Target, a Rieske domain-containing protein: MQYEQAQSMSVVYNLGLATRVPLGEGRTFTVGERTVAVFRTRSGALLATQAECPHQRGPLADGLLGGNVLVCPLHGYKFDIKTGLAVGHACGSLKTYTVELSDREEILLRVEDS

Starting antibody Fv: VH: DVQLQESGPSLVKPSQTLSLTCSVTGDPDAVEYWSWIRKFPGNRLEYMGYVNYEGDTAYNPSLKSRISITRDTSKNQYYLDLNSVTTEDTATYYCANYRGEYWGQGTLVTVSA VL: DIVLTQSPATLSVTPGNSVSLSCRASQSVSEQLHWYQQKSHESPRLLIKYASERLSGIPSRFRGRGRGTRFRLSINSVETEDFGMYFCQQDWDFPATFGGGTKLEIK

In silico complex, binder last:
């Protein structure tokens, strides 16, 4: 489901109820022609990244999220999930997305567009 | 508004250590990564490395044993040390946040006998 | 390291005309290709992130597109303030790397 704003420089997708993402876990969503991993912290905050790790496309939704740090399940590379930047040893970065809850507890994902 | 300013010597002799300071003002995000980038004569840009808010670093392998990036969070200052410089290290040095949203003005460092 | 090749090296254009700048990556960088402008005696300025996302304050005449290995920056109706150097940059793999630049100059 997609919300369209005429030339607002972004598109908002409604990904359904937040309960689709259990607390402390992540899930992968198809968003247009891309895939996005959405995480829900144990405090209920929503975070979103690209679905695949830059190294060998590890499935980030299956990773461990502790505080702001996402750990890729394949090789243990760590990323600051708010910025997408690698933590510790050098590796590529992650694209992140703005995500929030609607008044109906739905996941609203913003995708920026030129 | 975040502002960055590089400071340090403009002339360094070969074999010495180049040491630069990046001073950050304007209340940057606490989770920012601070980077050093240099521009050689002829417009070639090279990413040198970063330090993050927890003190972790990553360095371009081309510089690995020669480079050190450190910080003093109480002063909002970030430091570059580049050891054993040669004339090939002559460049304009910039500090910037990793995502490239904020850059200092740049400082030209000439390595010459 | 991922090599970014920019072409042409120099573009001469009369203000009011449009141009397109090319950046080619030696391997896929997905969408993680960013565009910078650098005018004489100034620091680089980020224009476009993630191939197509303009930063706040960047005029709509700047438009980026591409994915994978081939990217373009278009400038519709070039203004006199647009002349300078343009660099592409990737951060898909570390170290981040820059293209060699395209100089946009007045014809």
């Amino acid at each position: 489901m997609q919300y369209e704003q005429a030339q607002s420089m972004s598109v908002v997708y409604n990904l359904g109820l937040a309960t689709r993402v259990p607390l402390g876990e992540g899930r992968t969503f198809t968003v247009g022609e891309r895939t996005v991993a959405v995480f829900r912290t144990r405090s209920g905050a929503l975070l979103a990244t690209q679905a695949e790790c830059p190294h060998q496309r590890g499935p980030l939704a299956d990773g461990l999220l502790g505080g702001n740090v996402l750990v890729c399940p394949l090789h243990g590379y760590k990323f600051d999930i708010k910025t997408g930047l690698a933590v510790g040893h050098a590796c590529g970065s992650l694209k992140t997305y703005t995500v929030e809850l609607s008044d109906r507890e739905e996941i609203l994902l913003r995708v920026e567009d030129s | 508004d975040v502002q960055l300013q590089e400071s340090g010597p403009s002339l360094v002799k070969p074999s010495q250590t180049l040491s630069l300071t990046c001073s950050v003002t304007g209340d940057p995000d606490a989770v920012e990564y601070w980077s050093w980038i240099r521009k050689f004569p002829g417009n070639r840009l090279e990413y040198m490395g970063y330090v993050n808010y927890e003190g972790d670093t990553a360095y371009n392998p081309s510089l690995k044993s020669r480079i050190s990036i450190t910080r003093d969070t109480s002063k909002n200052q970030y430091y570059l040390d580049l050891n054993s410089v040669t004339t090939e290290d002559t460049a304009t040095y910039y500090c910037a946040n990793y995502r490239g949203e904020y850059w200092g003005q740049g400082t030209l460092v000439t390595v010459s006998a | 390291d991922i090599v970014l090749t920019q072409s042409p090296a120099t573009l001469s254009v009369t203000p009011g005309n449009s141009v397109s700048l090319s950046c080619r990556a030696s391997q896929s960088v997905s969408e993680q290709l960013h565009w910078y402008q650098q005018k004489s005696h100034e620091s680089p300025r980020l224009l476009i992130k993630y191939a197509s996302e303009r930063l706040s304050g960047i005029p709509s005449r700047f438009r980026g597109r591409g994915r994978g290995t081939r990217f373009r920056l278009s400038i519709n109706s070039v203004e006199t303030e647009d002349f300078g150097m343009y660099f592409c940059q990737q951060d898909w793999d570390f170290p981040a790397t820059f293209g060699g630049g395209t100089k946009l100059e007045i014809k």

Residues are numbered sequentially along each chain, not by an antibody scheme. Binder residues are marked VH or VL, and unmarked residues belong to the target. Every structure and effect on binding described here was computed, and none was measured.

The site centred on a target loop running from L85 to K95. At one end, VH Y33 and VH Y98 lay against L85, while VH Y33 and VH Y50 hydrogen-bonded to the loop backbone. Further along, VL F94 covered A90 and C91, and VL Q32 and VL D91 hydrogen-bonded to S93. VL E31 and VL E53 faced a basic patch formed by R34 and K95. On the flanks, VL W92 met P54, and VL S52 bonded to the C-terminal S114. Each step was built on and compared with the best design so far, termed the reference, which was initially the starting Fv.

## Step 1: VH Y33F + VH R99L + VL Y50P

VH Y33 contacted L85 and A86 and hydrogen-bonded to their backbone, VH R99 grazed T83, and VL Y50 rested against K95. Predicted binding was greatly reduced, and the mutations were discarded. The Fv could not be placed reliably on the target. Losing a hydroxyl or constraining CDR-L2 with proline could have contributed, but the effects were not separable.

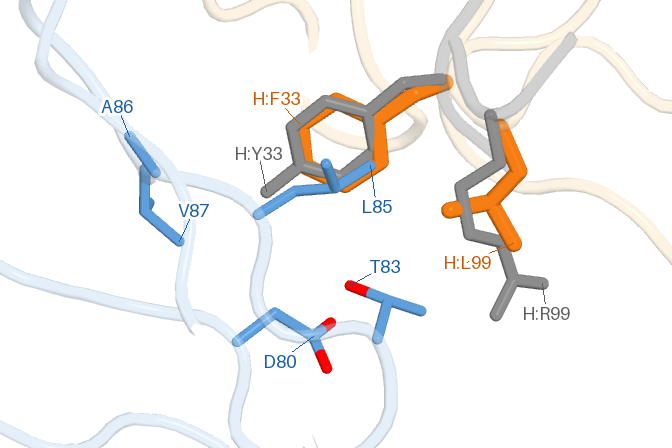
VH Y33F + VH R99L superimposed on the reference pose near D80, T83, L85, A86 and V87, with old side chains gray, new ones orange and target residues blue. Throughout, dashed lines are the polar contacts of just the one model drawn; the text counts only contacts that most of the models share.

## Step 2: VH R99Q

The CDR-H3 arginine that brushed T83 was changed alone to glutamine, which is polar but uncharged. Predicted affinity decreased sharply, so the starting Fv remained the reference. No dependable model of the complex emerged. The marginal contact with T83 did not explain so large an effect in this background.

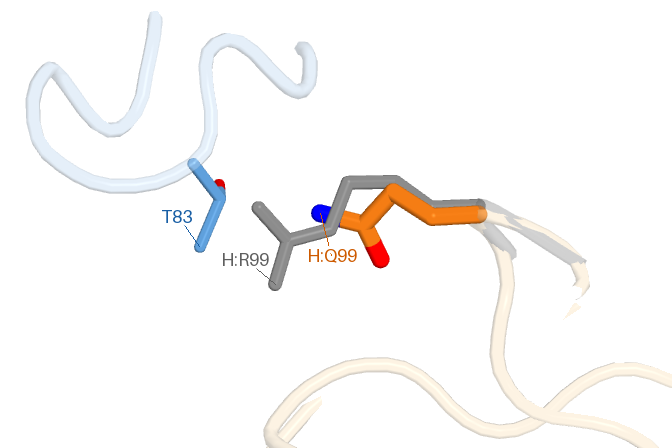
VH R99Q beside target T83.

## Step 3: VL Y50N

Asparagine replaced the CDR-L2 tyrosine that lay against K95. The mutation strongly reduced predicted binding and was not kept. The variant's position on the target was uncertain. An aromatic ring can cover the aliphatic stem of a lysine, and the small, polar asparagine probably could not supply that surface.

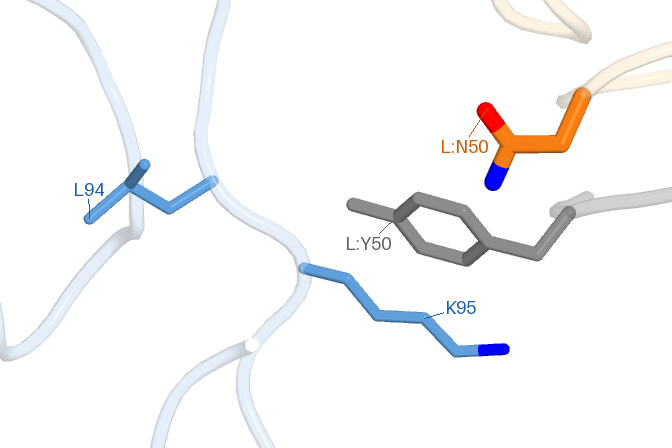
VL Y50N with target L94 and K95.

## Step 4: VL E53D

VL E53 in CDR-L2 formed a salt bridge with K95 and touched E112. Aspartate preserved its charge on a side chain one methylene shorter. A large decrease in predicted affinity followed, and glutamate was retained. New contacts could not be assigned, but the result suggested that reach toward K95 mattered as well as charge.

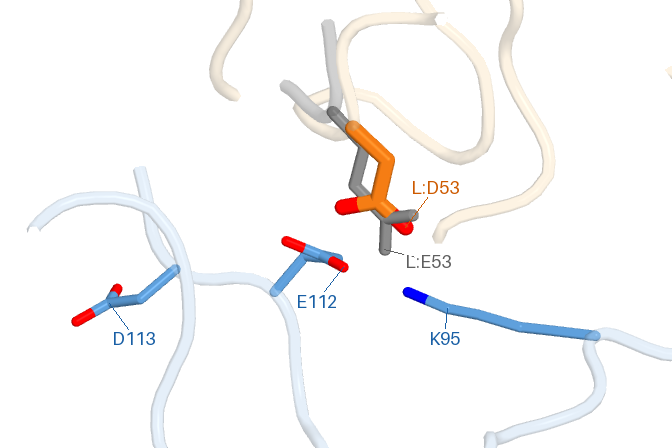
VL E53D near target K95, E112 and D113.

## Step 5: VL E31N

VL E31 in CDR-L1, which formed salt bridges with R34 and K95, became asparagine. Predicted binding was greatly reduced, leaving the reference as it was. The model gave no trustworthy binding geometry. A shorter, neutral side chain would be expected to complement this basic patch poorly.

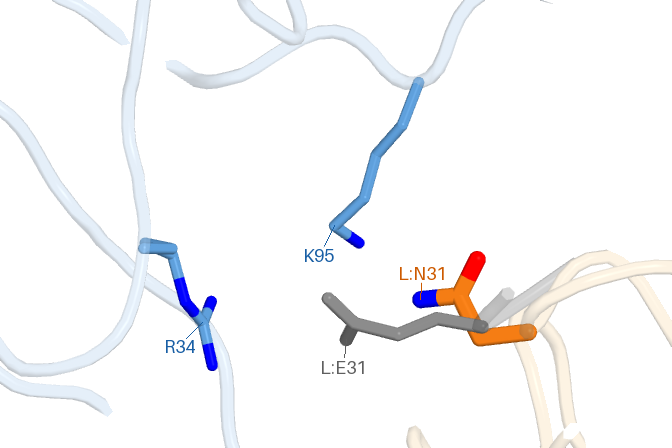
VL E31N with target R34 and K95.

## Step 6: VH V31I + VH R99G + VL Q32N

VH V31 in CDR-H1 contacted T83, which VH R99 only skimmed, and VL Q32 in CDR-L1 hydrogen-bonded to the backbone and side chain of S93. Predicted affinity decreased steeply, and the combination was dropped. Without a reliable complex, the cause could not be apportioned among the bulkier isoleucine, the flexible glycine and the shorter amide.

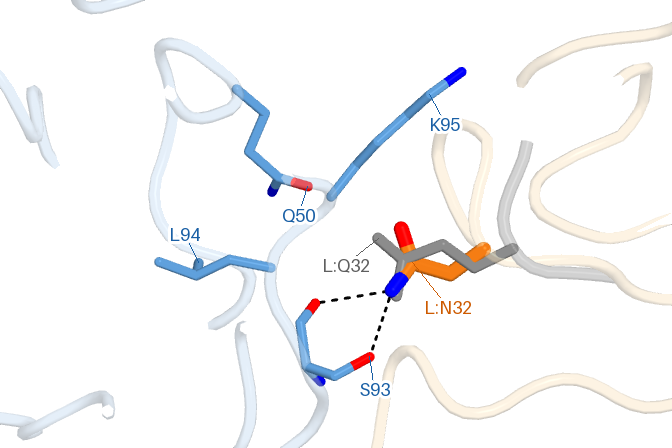
VL Q32N from step 6, with target Q50, S93, L94 and K95.

## Step 7: VH D56F + VH R99Q + VL Q32N

VH D56 in CDR-H2 lay against G88, VH R99 was at the edge of contact with T83, and VL Q32 bonded to S93. Predicted binding was improved, and this variant became the reference.

VH F56 covered both G88 and H89, VH Q99 settled against L85, and VL N32 kept the bond to the S93 backbone but not to its side chain. VL Y50 gained a hydrogen bond to the L94 backbone, and VL E31 drew against R34. However, hydrogen bonds from VH Y33 to L85, VH Y50 to A86 and VH Y53 to D80 disappeared, and VH E32 approached the like-charged D80.

The broader aromatic contact was a plausible contributor, although no mutation could be credited individually. VH R99Q had been strongly unfavorable alone, so its effect was apparently altered or outweighed here.

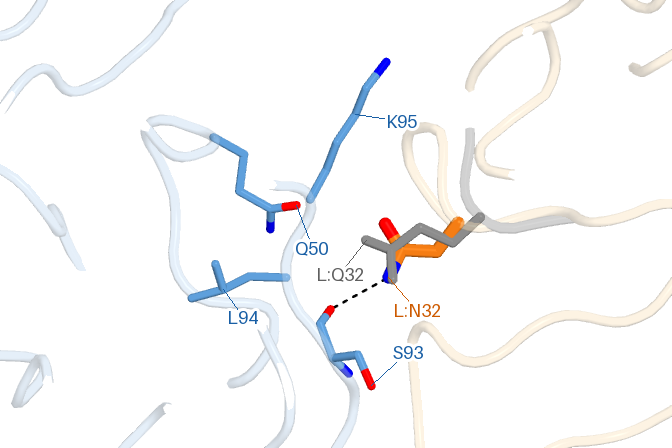
VL Q32N from step 7, with target Q50, S93, L94 and K95.

## Step 8: VL A96P

Proline was introduced at a CDR-L3 position with no persistent target contact. Predicted affinity increased, and the mutation was carried forward. VL P96 also stayed clear of the target, but VL Y50 gained a hydrogen bond to S93 and VL E53 lay more closely along K95. Proline may have acted indirectly by restricting CDR-L3 to a suitable conformation.

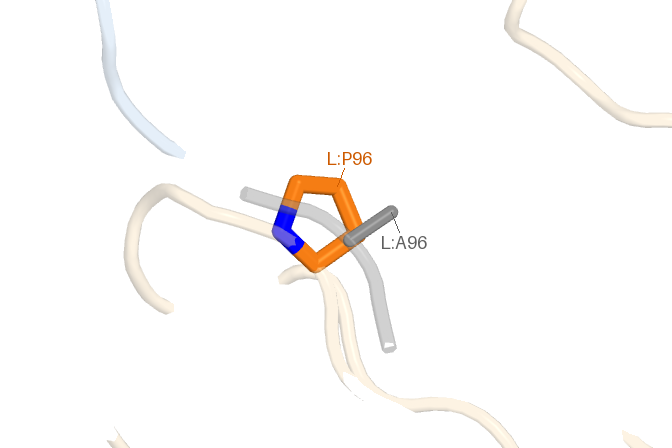
VL A96P, with no target residue near enough to be drawn.

## Step 9: VL E31L

The glutamate paired with R34 and K95 was exchanged for leucine, which is similar in size but nonpolar. This greatly reduced predicted binding and was rejected. The complex could not be modelled with confidence. Polar and nonpolar neutral replacements had now fared alike, pointing to negative charge as the likely requirement.

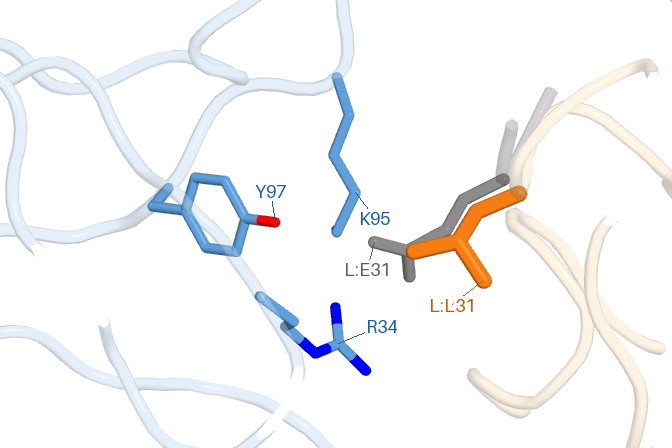
VL E31L near target R34, K95 and Y97.

## Step 10: VL W92F

VL W92 in CDR-L3 lay against C53 and P54 and shared a backbone hydrogen bond with G92. With phenylalanine, predicted affinity decreased markedly, so tryptophan stayed. VL F92 retained only the P54 contact. The bonds from VL Y50 to S93 and VL S52 to D113 were also lost, as was the close packing of VL E53 with K95. The larger indole probably helped seat VL as a whole.

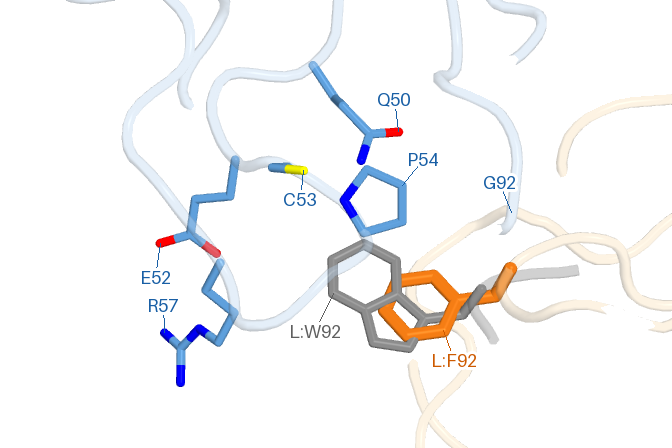
VL W92F among target Q50, E52, C53, P54, R57 and G92.

## Step 11: VL R54Y

Tyrosine replaced a CDR-L2 arginine that rested against S114. Predicted binding was reduced, and the reference stood. VL Y54 made no lasting contact with the target, suggesting that the long, flexible arginine reached the target's C terminus more readily than a rigid ring did.

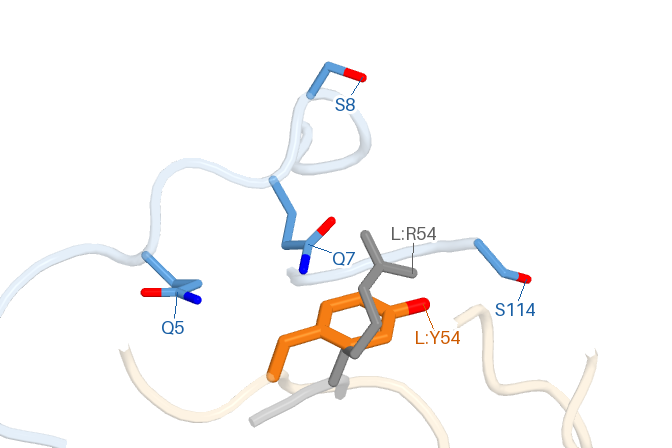
VL R54Y with target Q5, Q7, S8 and S114.

## Step 12: VH E54D

VH E54 in CDR-H2, which made only glancing contact with V87, was shortened to aspartate. Predicted affinity increased, making this variant the reference. VH D54 had no consistent target contact, while the framework residue VL R67 gained packing and a salt bridge with E33. The local contacts did not explain the gain, which may have reflected a small shift of the whole Fv.

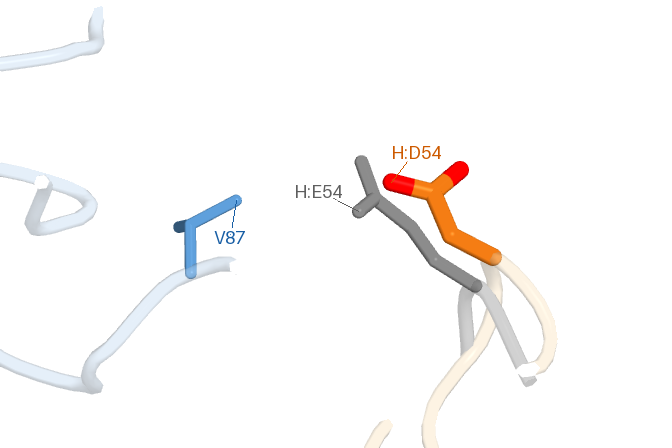
VH E54D and target V87.

## Step 13: VH Y33F + VH F56H + VL S28A

VH Y33 touched L85 and bonded to the A86 backbone, VH F56 covered G88 and H89, and VL S28 in CDR-L1 hydrogen-bonded to R57. Together the mutations severely reduced predicted binding, and none was kept. No well-defined complex was obtained. Removing hydrogen-bonding hydroxyls from both chains while making a packing ring more polar may have had a cumulative cost.

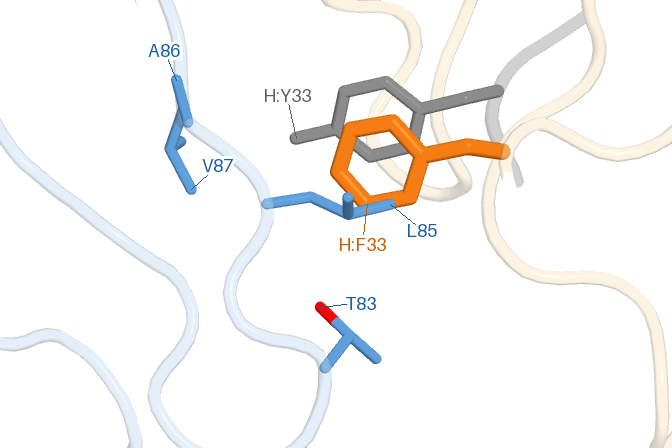
VH Y33F from step 13, near target T83, L85, A86 and V87.

## Step 14: VL S28D

The serine that hydrogen-bonded to R57 was changed to aspartate. Predicted binding was improved, and the mutation joined the reference. VL D28 formed a salt bridge with R57 and also bonded to it through its own backbone. Elsewhere, VL R54 gained a hydrogen bond to the Q7 backbone and contact with S8. Giving the target arginine an oppositely charged partner was the likely benefit.

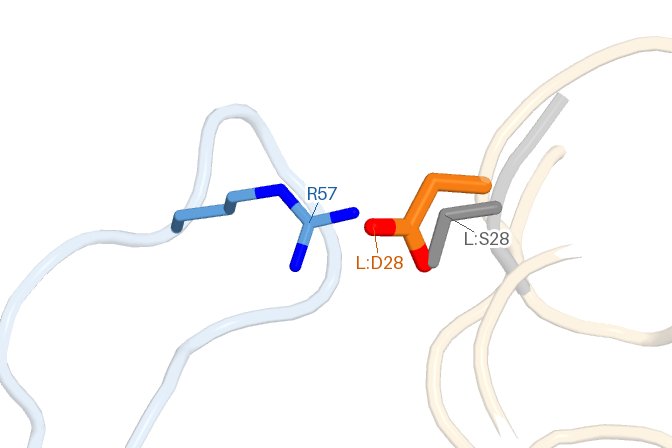
VL S28D beside target R57.

## Step 15: VH Y33F

The CDR-H1 tyrosine that contacted L85 and bonded to the A86 backbone was now mutated alone. Predicted affinity decreased, and tyrosine was retained. VH F33 lay against L85 and A86 but lacked the hydrogen bond. VH E32 also moved near the like-charged D80, and VL R54 lost its contacts with Q7 and S8. Ring packing apparently could not compensate for the missing hydroxyl.

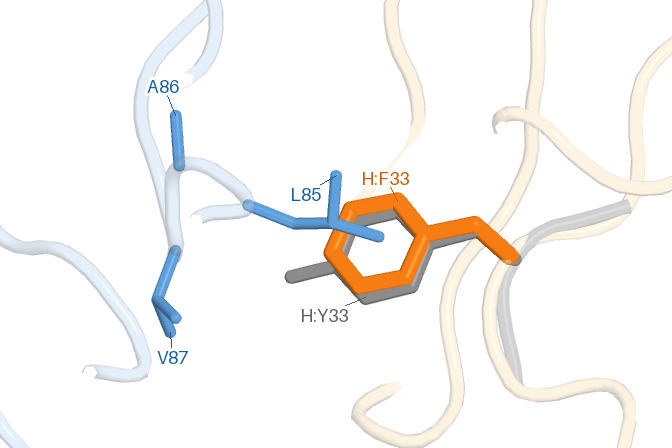
VH Y33F with target L85, A86 and V87.

## Step 16: VL N32R + VL S52N + VL S56F

VL N32 bonded to the S93 backbone. In CDR-L2, VL S52 hydrogen-bonded to D113 and, through its backbone, to S114, whereas VL S56 had no stable contact. Predicted binding was greatly reduced, and the variant was set aside. Its orientation on the target was unresolved. Larger side chains may have crowded the polar contacts at S93 or the C terminus, but none of these mutations was tested singly.

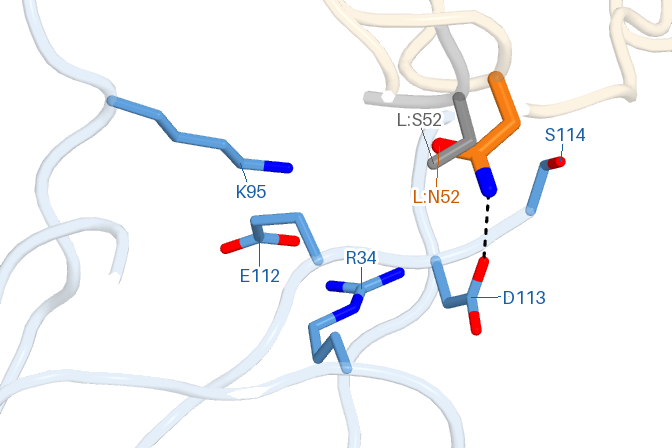
VL S52N near target R34, K95, E112, D113 and S114.

## Step 17: VH Y98S + VL L55A + VL W92V

VH Y98 in CDR-H3 lay against L85, VL L55 in CDR-L2 had no regular target contact, and VL W92 contacted P54 and R57 while bonding to the G92 backbone. Predicted affinity decreased sharply, and the reference was kept.

VH S98 scarcely reached L85, and VL A55 remained off the interface. VL V92 kept P54 and made a backbone bond to H55, but lost R57 and G92. New contacts arose from VH Y50 to A90, VL N32 to P54 and VL D91 to G92, yet the VL E31 salt bridges and the backbone bond from VL D28 to R57 vanished. Removing aromatic bulk probably let the Fv settle less favorably, although individual contributions were unknown.

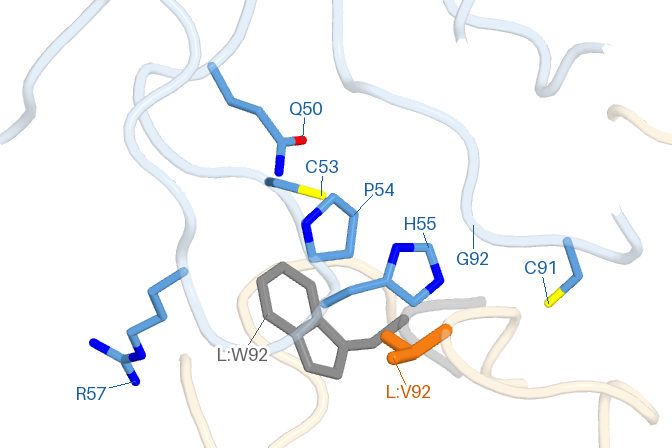
VL W92V among target Q50, C53, P54, H55, R57, C91 and G92.

## Resulting design and target preferences

The best design overall was that of step 14, carrying VH E54D + VH D56F + VH R99Q + VL S28D + VL Q32N + VL A96P. Its predicted binding was greatly improved over the starting Fv, and its interface was modelled with confidence.

Final Fv: VH: DVQLQESGPSLVKPSQTLSLTCSVTGDPDAVEYWSWIRKFPGNRLEYMGYVNYDGFTAYNPSLKSRISITRDTSKNQYYLDLNSVTTEDTATYYCANYQGEYWGQGTLVTVSA VL: DIVLTQSPATLSVTPGNSVSLSCRASQDVSENLHWYQQKSHESPRLLIKYASERLSGIPSRFRGRGRGTRFRLSINSVETEDFGMYFCQQDWDFPPTFGGGTKLEIK

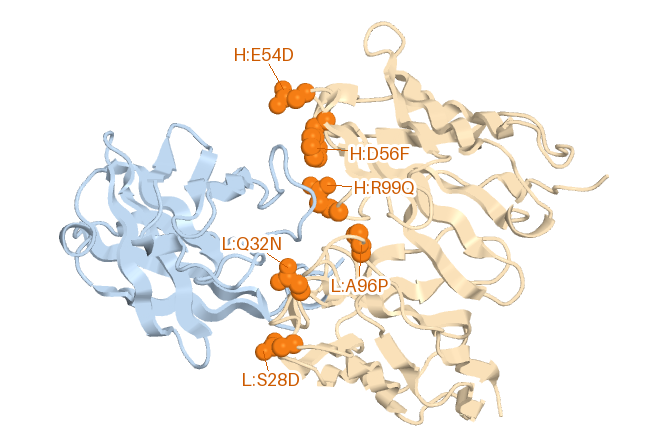
The final complex, with the target pale blue, the binder pale orange and side chains that differ from the start as orange spheres.

The predictions favored acidic side chains opposite the target's basic residues: VL D28 at R57, VL E31 at R34 and K95, and the full length of VL E53 at K95. They also favored large aromatics, namely VL W92 at P54, VL Y50 at L94 and K95, and VH Y33 at L85 with its hydroxyl bonded to the A86 backbone. Arginine was preferred to tyrosine at VL position 54, near S114.

Other interface positions were tested only in combination. The preferred design placed VH F56 over G88 and H89, VH Y98 and VH Q99 against L85, and the compact, polar VL N32 and VL S52 at S93 and the C terminus, respectively. VL P96 and VH D54 improved predicted binding without sustained contacts of their own.

By these predictions, the changes to avoid were neutralizing VL E31, shortening VL E53, shrinking VL Y50 or VL W92, and removing the hydroxyl of VH Y33.